The target was a polymerase nucleotidyl transferase domain-containing protein from the Terrabacteria group.

Target sequence: MAKIQNMKRDEAIAILTTYHESLKGFGVKSLFIFGSVARNEARLDSDVDLLVEFDKPVGLFTFIRLQRYLESILGCSVDLGTPDSVKSYLQDSVFKDVIRAI

Starting nanobody, numbered sequentially along the chain: QVQLQESGGGLVQAGGSLRLSCAASGRSISDYIMGWYRQAPGKEREFVATIFIGGRTNPADSVKGRFTISRDNAKNTVYLQMNSLKPEDTAVYYCAARAPFGPGPYTDQRAYDYWGQGTQVTVSS

Every structure described here, and every gain, loss or neutral effect, was a computational estimate rather than a measurement.

## Trial 1: Gly54 to Tyr

Mutating the binder's Gly54 to Tyr, in CDR2, brought a steep decline in predicted binding relative to the starting design, which served as the first reference. The glycine had formed a main-chain hydrogen bond with the backbone of target Ile73, whereas the variant could not be placed reliably on the target. Such a close approach of two backbones probably left no room for an aromatic ring.

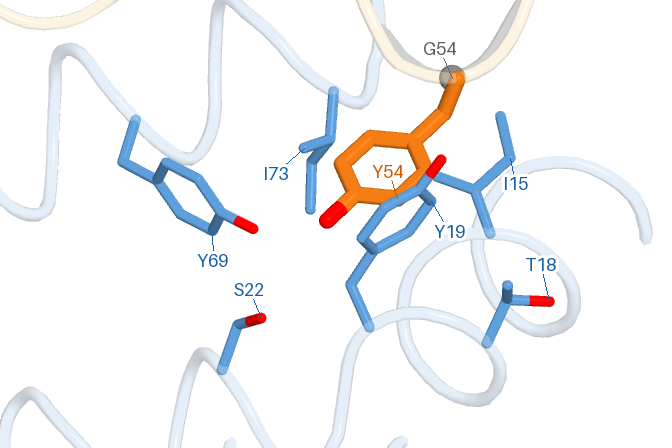
Gly54 to Tyr overlaid on the reference pose, with the old residue in gray, the new side chain in orange and target residues, including Ile15, Tyr19 and Ile73, in blue. The close-ups each come from a single predicted structure, whose polar contacts are dashed; the text goes by what most predictions agree on, which may be fewer bonds.

## Trial 2: Phe52 to Ala

For this binder, Phe52 to Ala in CDR2 was predicted to hinder binding. The phenyl ring had rested against target Ser72 and Gly75, where a helix gave way to a loop, and without it no convincing bound arrangement emerged. Small residues leave an exposed surface that a ring can cover, and a methyl group presumably fell short of it.

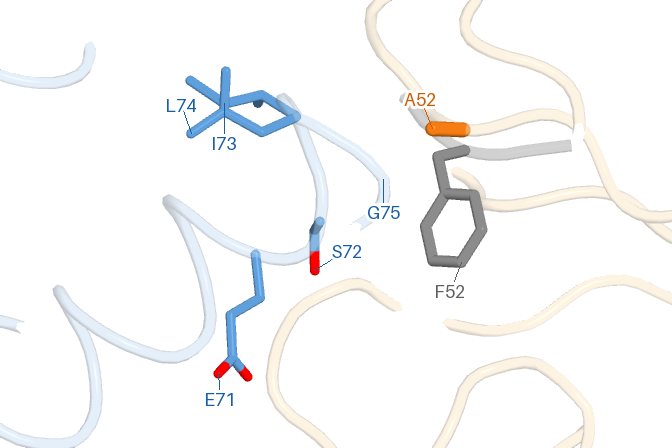
Phe52 to Ala beside target residues Glu71 through Gly75.

## Trial 3: Thr57 to Tyr

Following mutation of Thr57 to Tyr in CDR2, the modelled complex was more stable, and this variant became the reference. Threonine had only grazed target Ile4, while tyrosine lay against target Ala2; binder Arg56 meanwhile lost its contact with target Gly75. The larger side chain may have reached the target's N-terminal loop more easily.

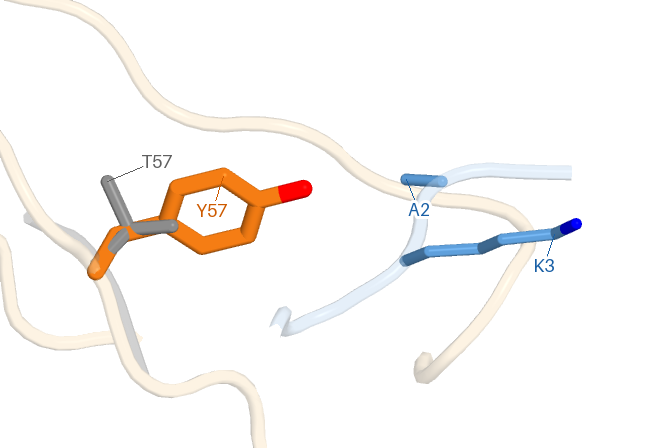
Thr57 to Tyr with target Ala2 and Lys3.

## Trial 4: Tyr106 to Thr

The predicted outcome of Tyr106 to Thr, in CDR3, was poorer engagement of the target. Tyrosine had hydrogen-bonded to target Arg68 and Glu71 and leaned on the arginine, but threonine made no lasting contact. The backbone hydrogen bonds from binder Gly102 and Gly104 to Arg68 also disappeared, suggesting that the ring had helped hold the arginine against the loop. A new contact between binder Arg56 and target Ile15 evidently did not compensate.

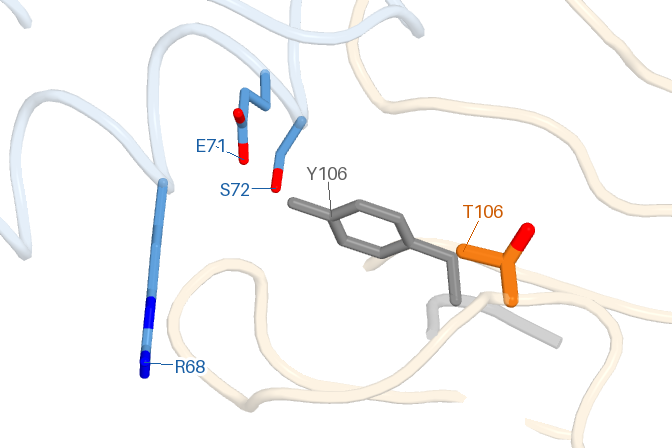
Tyr106 to Thr with target Arg68, Glu71 and Ser72.

## Trial 5: Ile53 to Leu

With Ile53 changed to Leu in CDR2, the computed affinity hardly moved, and the reference kept isoleucine. Both isomers nestled against target Tyr19, Ser72 and Ile73, and both used their main chain to hydrogen-bond with Tyr19 and the Ser72 backbone. Binder Arg56 additionally touched target Ile15. At this size, the branching of the aliphatic side chain appeared to matter little.

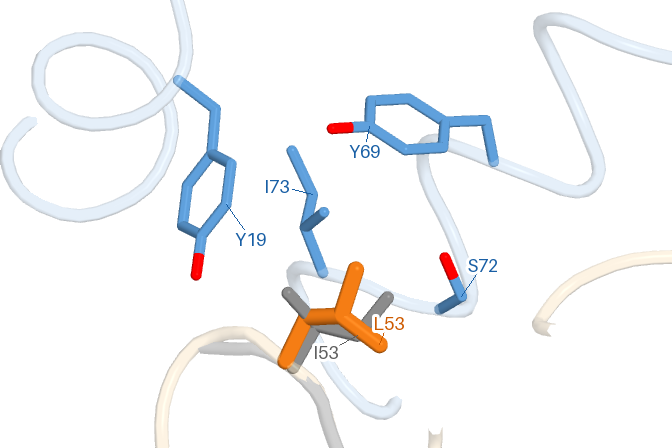
Ile53 to Leu among target Tyr19, Tyr69, Ser72 and Ile73.

## Trial 6: Pro100 to Ile

Introducing the CDR3 mutation Pro100 to Ile gave a large drop in predicted binding. In the reference, the proline backbone accepted a hydrogen bond from target Ser72; with isoleucine, the binder had no well-defined position on the target. Proline restricts main-chain rotation, so it may have held the loop in a shape suited to that bond.

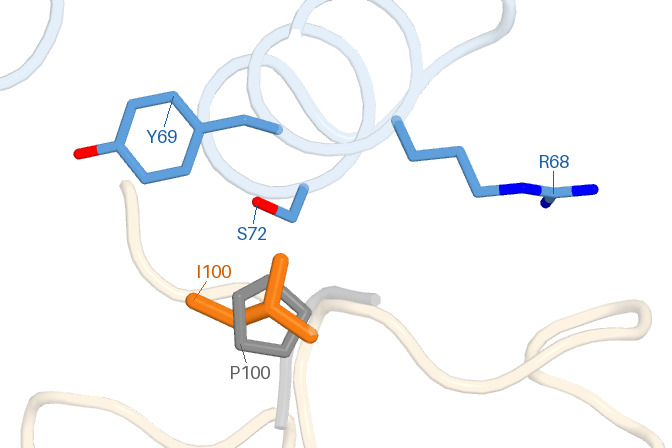
Pro100 to Ile with target Arg68, Tyr69 and Ser72.

## Trial 7: Ile53 to Tyr

In this nanobody, Ile53 to Tyr severely hindered modelled binding. Isoleucine had fitted against target Tyr19, Ser72 and Ile73, but the tyrosine variant yielded no trustworthy complex. Since leucine had been tolerated, the likely difficulty was a longer, rigid side chain that could not fit while the main chain stayed within hydrogen-bonding distance.

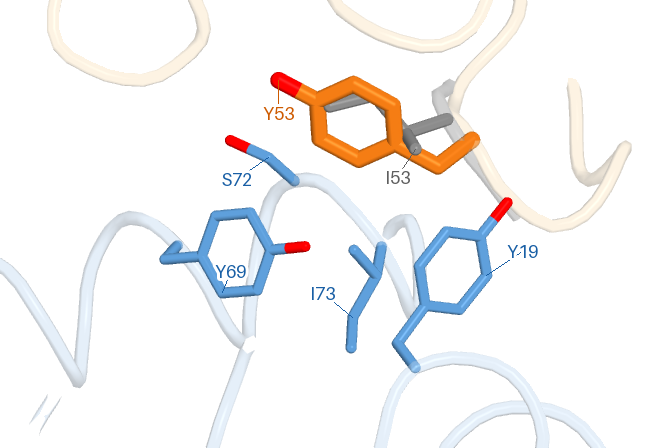
Ile53 to Tyr overlaid on the reference pose, with target Tyr19, Tyr69, Ser72 and Ile73.

## Trial 8: Ala99 to Ser

After mutation of Ala99 to Ser in CDR3, the complex was predicted to be more stable, and Ser99 joined Tyr57 in the reference. Neither alanine nor serine touched the target consistently, so the contacts did not explain the gain. An effect of the hydroxyl on the loop's own conformation was one possibility.

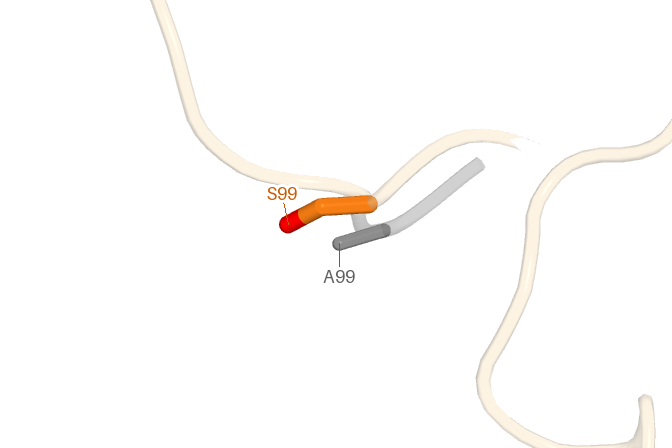
Ala99 to Ser, with no target residue near enough to be drawn.

## Trial 9: Arg56 to Gly

The result of Arg56 to Gly, in CDR2, was a large loss in computed engagement. Arginine had formed a salt bridge with target Glu11, lain against Met7 and Glu11, and hydrogen-bonded to the target backbone at Gln5 and Leu74. No dependable binding mode was found with glycine. The long chain and its guanidinium group had linked two segments far apart in the target's sequence, and losing them probably removed an anchor.

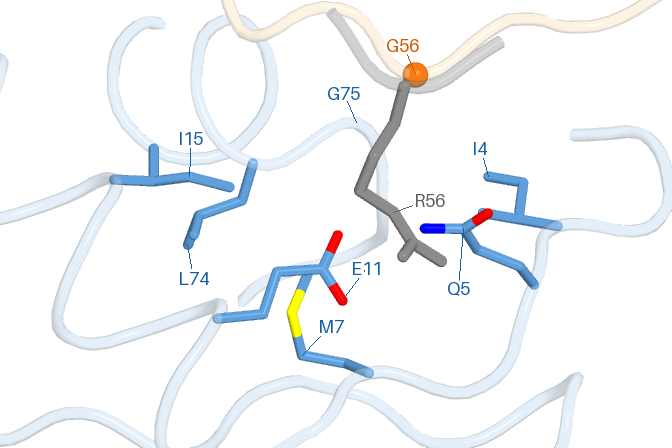
Arg56 to Gly with target residues including Gln5, Met7, Glu11 and Leu74.

## Trial 10: Pro100 to Leu

Under the mutation Pro100 to Leu, the expected affinity fell sharply. The proline's backbone hydrogen bond to target Ser72 gave way to a complex too uncertain to interpret. Leucine lacks the β-branch of isoleucine yet also fared badly, which pointed to loss of the proline ring, or to added bulk, rather than to branching.

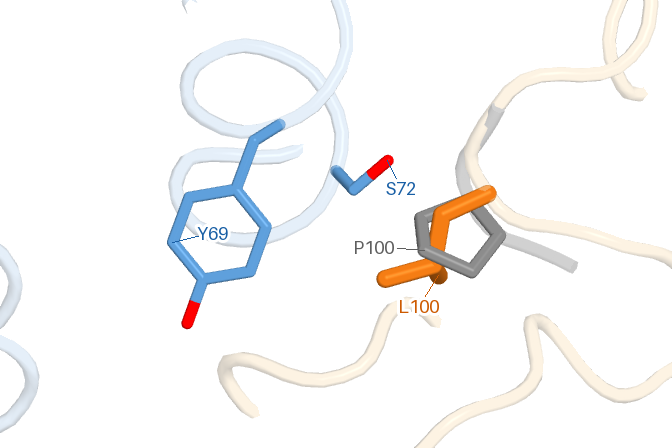
Pro100 to Leu with target Tyr69 and Ser72.

## Trial 11: Pro100 to Glu

Changing Pro100 to Glu produced a marked decline in predicted binding. Where proline had presented its backbone to target Ser72, the glutamate variant again lacked a credible bound orientation. A charged residue had now behaved like two hydrophobic ones, implying that proline's compact, constrained shape counted for more than polarity.

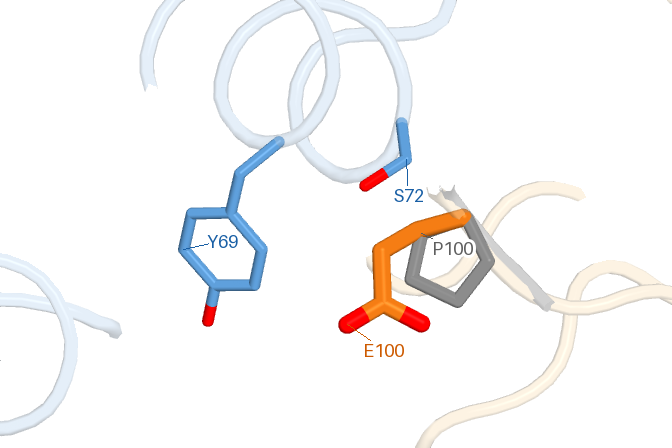
Pro100 to Glu with target Tyr69 and Ser72.

## Trial 12: Gly54 to Ser

For this binder, Gly54 to Ser was computed to weaken binding. Serine touched target Ile73 and hydrogen-bonded to its backbone, replacing glycine's direct bond between main chains. A contact between binder framework Ser70 and target Met1 was also lost. The penalty was milder than with tyrosine, consistent with a tight space in which even a small side chain carried a cost.

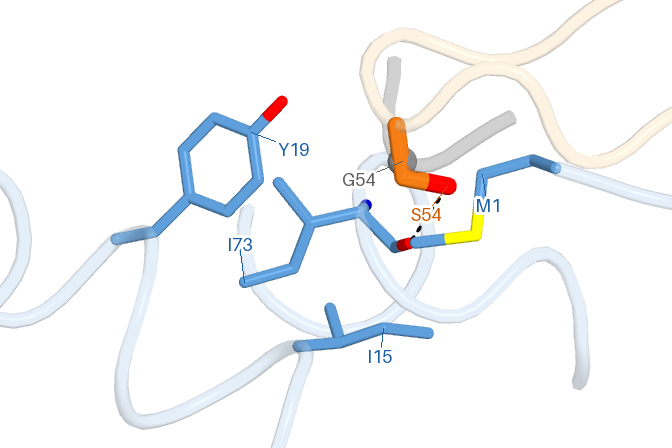
Gly54 to Ser with target Met1, Ile15, Tyr19 and Ile73.

## Trial 13: Arg98 to Lys

Following mutation of Arg98 to Lys in CDR3, the modelled complex was about equally stable, and the reference retained arginine. Arg98 had sat near the like charge of target Arg68, whereas lysine had no persistent target contact. Arg68 gained a hydrogen bond to the backbone of binder Phe101 but lost those to Gly102 and Gly104. Any relief of repulsion may have been offset by this rearrangement.

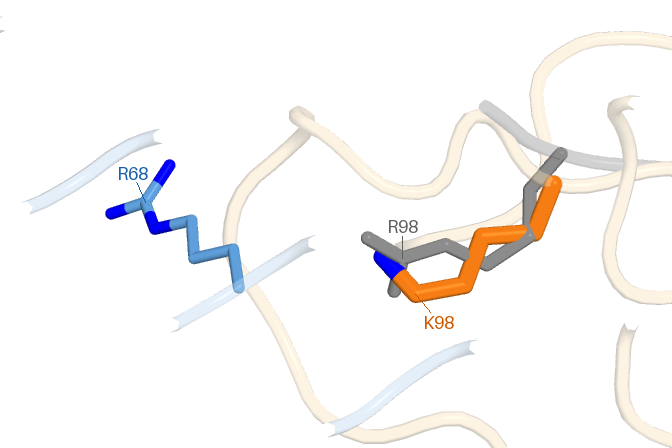
Arg98 to Lys with target Arg68.

## Trial 14: Ile33 to Val

The predicted outcome of Ile33 to Val, in CDR1, was improved engagement, and Val33 was carried into the reference. Both side chains touched target Ser72, so the differences lay elsewhere. Binder Pro100 regained a contact with target Tyr69 seen in the starting design, and binder Tyr106 exchanged its hydrogen bond to target Glu71 for bonds to the side chain and backbone of Ser72. Binder Ser70 parted from target Met1. The smaller residue may have let CDR3 settle more closely on the helix.

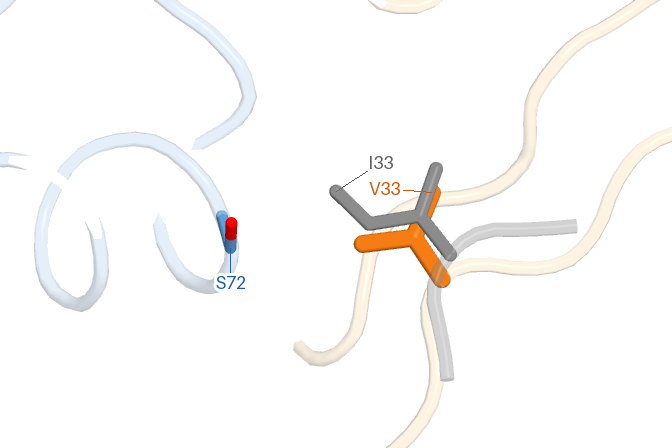
Ile33 to Val with target Ser72.

## Trial 15: Gly55 to Glu

With Gly55 changed to Glu in CDR2, the computed affinity moved downward. Neither residue held a steady contact with the target, but binder Val33 and Phe52 both came away from target Ser72, and binder Pro100 from target Tyr69. Although binder Tyr106 gained a hydrogen bond to the backbone of target Arg68, the pattern suggested that glycine had permitted a loop shape that seated the surrounding residues well.

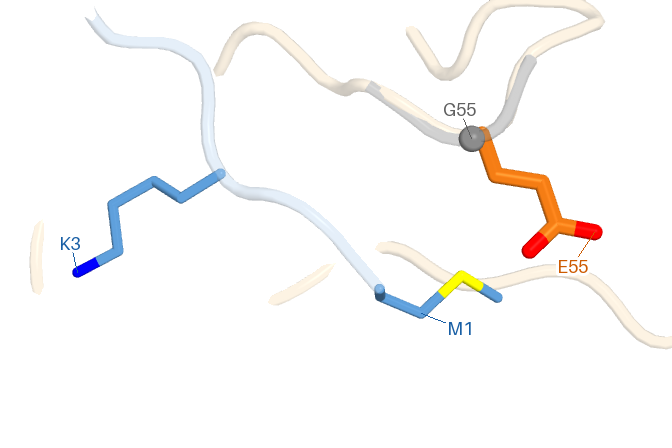
Gly55 to Glu with target Met1 and Lys3.

## Trial 16: Phe101 to Asp

Introducing Phe101 to Asp in CDR3 led to much weaker predicted binding. The ring had lain against target Phe26, Arg65 and Tyr69; aspartate kept only Arg65, with which it formed a salt bridge. Elsewhere, binder Tyr57 picked up contacts with target Ala2 and Ile4, while binder Arg56 lost its packing against target Glu11. The new ion pair was apparently a poor exchange for covering an aromatic patch.

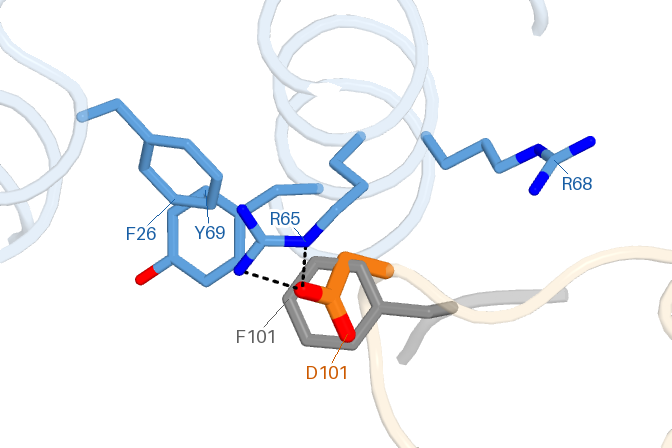
Phe101 to Asp with target Phe26, Arg65, Arg68 and Tyr69.

## Trial 17: Tyr57 to Thr

For this binder, returning Tyr57 to Thr hindered predicted binding, so tyrosine stayed. In the current reference the tyrosine no longer had a stable target contact, and threonine merely brushed target Met1 and Ile4. Binder Phe101 and Pro103 gained contacts with target Arg68, while binder Tyr106 lost its packing against target Ser72 and its bond to that residue's backbone. The result agreed with trial 3, but direct contacts at position 57 did not account for it.

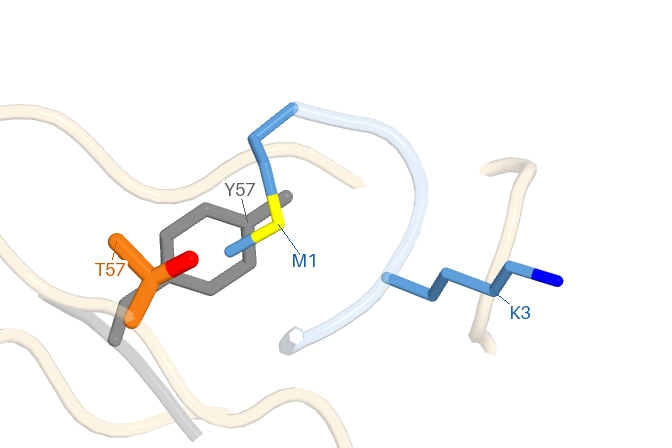
Tyr57 to Thr with target Met1 and Lys3.

## The resulting design

The best design of the series combined Ile33 to Val, Thr57 to Tyr and Ala99 to Ser. It was predicted to bind far better than the starting nanobody, and its interface was modelled with confidence.

Final sequence: QVQLQESGGGLVQAGGSLRLSCAASGRSISDYVMGWYRQAPGKEREFVATIFIGGRYNPADSVKGRFTISRDNAKNTVYLQMNSLKPEDTAVYYCAARSPFGPGPYTDQRAYDYWGQGTQVTVSS

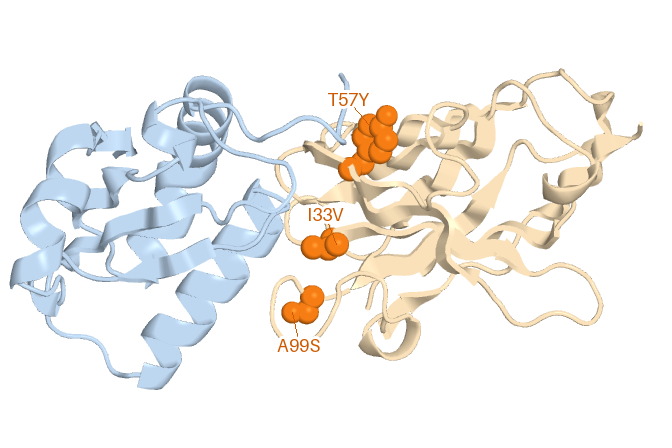
The whole final complex, with the target in pale blue, the binder in pale orange and the side chains of binder Val33, Tyr57 and Ser99 as orange spheres.

## What the predictions favored

The predictions favored a binder that gripped the target's helical stretch from Arg65 to Leu74 with both CDR2 and CDR3. In CDR2, this meant an aromatic ring at position 52 over target Ser72 and Gly75, isoleucine or leucine at 53 against target Tyr19, and glycine at 54 for a close backbone approach to target Ile73. Arginine at 56 tied target Glu11 and the N-terminal loop to the end of that helix.

In CDR3, they favored proline at 100, phenylalanine at 101 against target Phe26 and Tyr69, and tyrosine at 106 to combine packing with hydrogen bonds to target Arg68 and Ser72. Position 98 accepted arginine or lysine. The computed gains came from around these central contacts, with valine at 33, tyrosine at 57 and serine at 99, probably through indirect effects.

The changes to avoid, by the same predictions, were an aromatic ring at 53, side chains in place of Gly54 or Gly55, replacement of Pro100, and shortening of Phe52, Arg56 or Tyr106. Trading the aromatic contacts of Phe101 for a salt bridge was also strongly disfavored.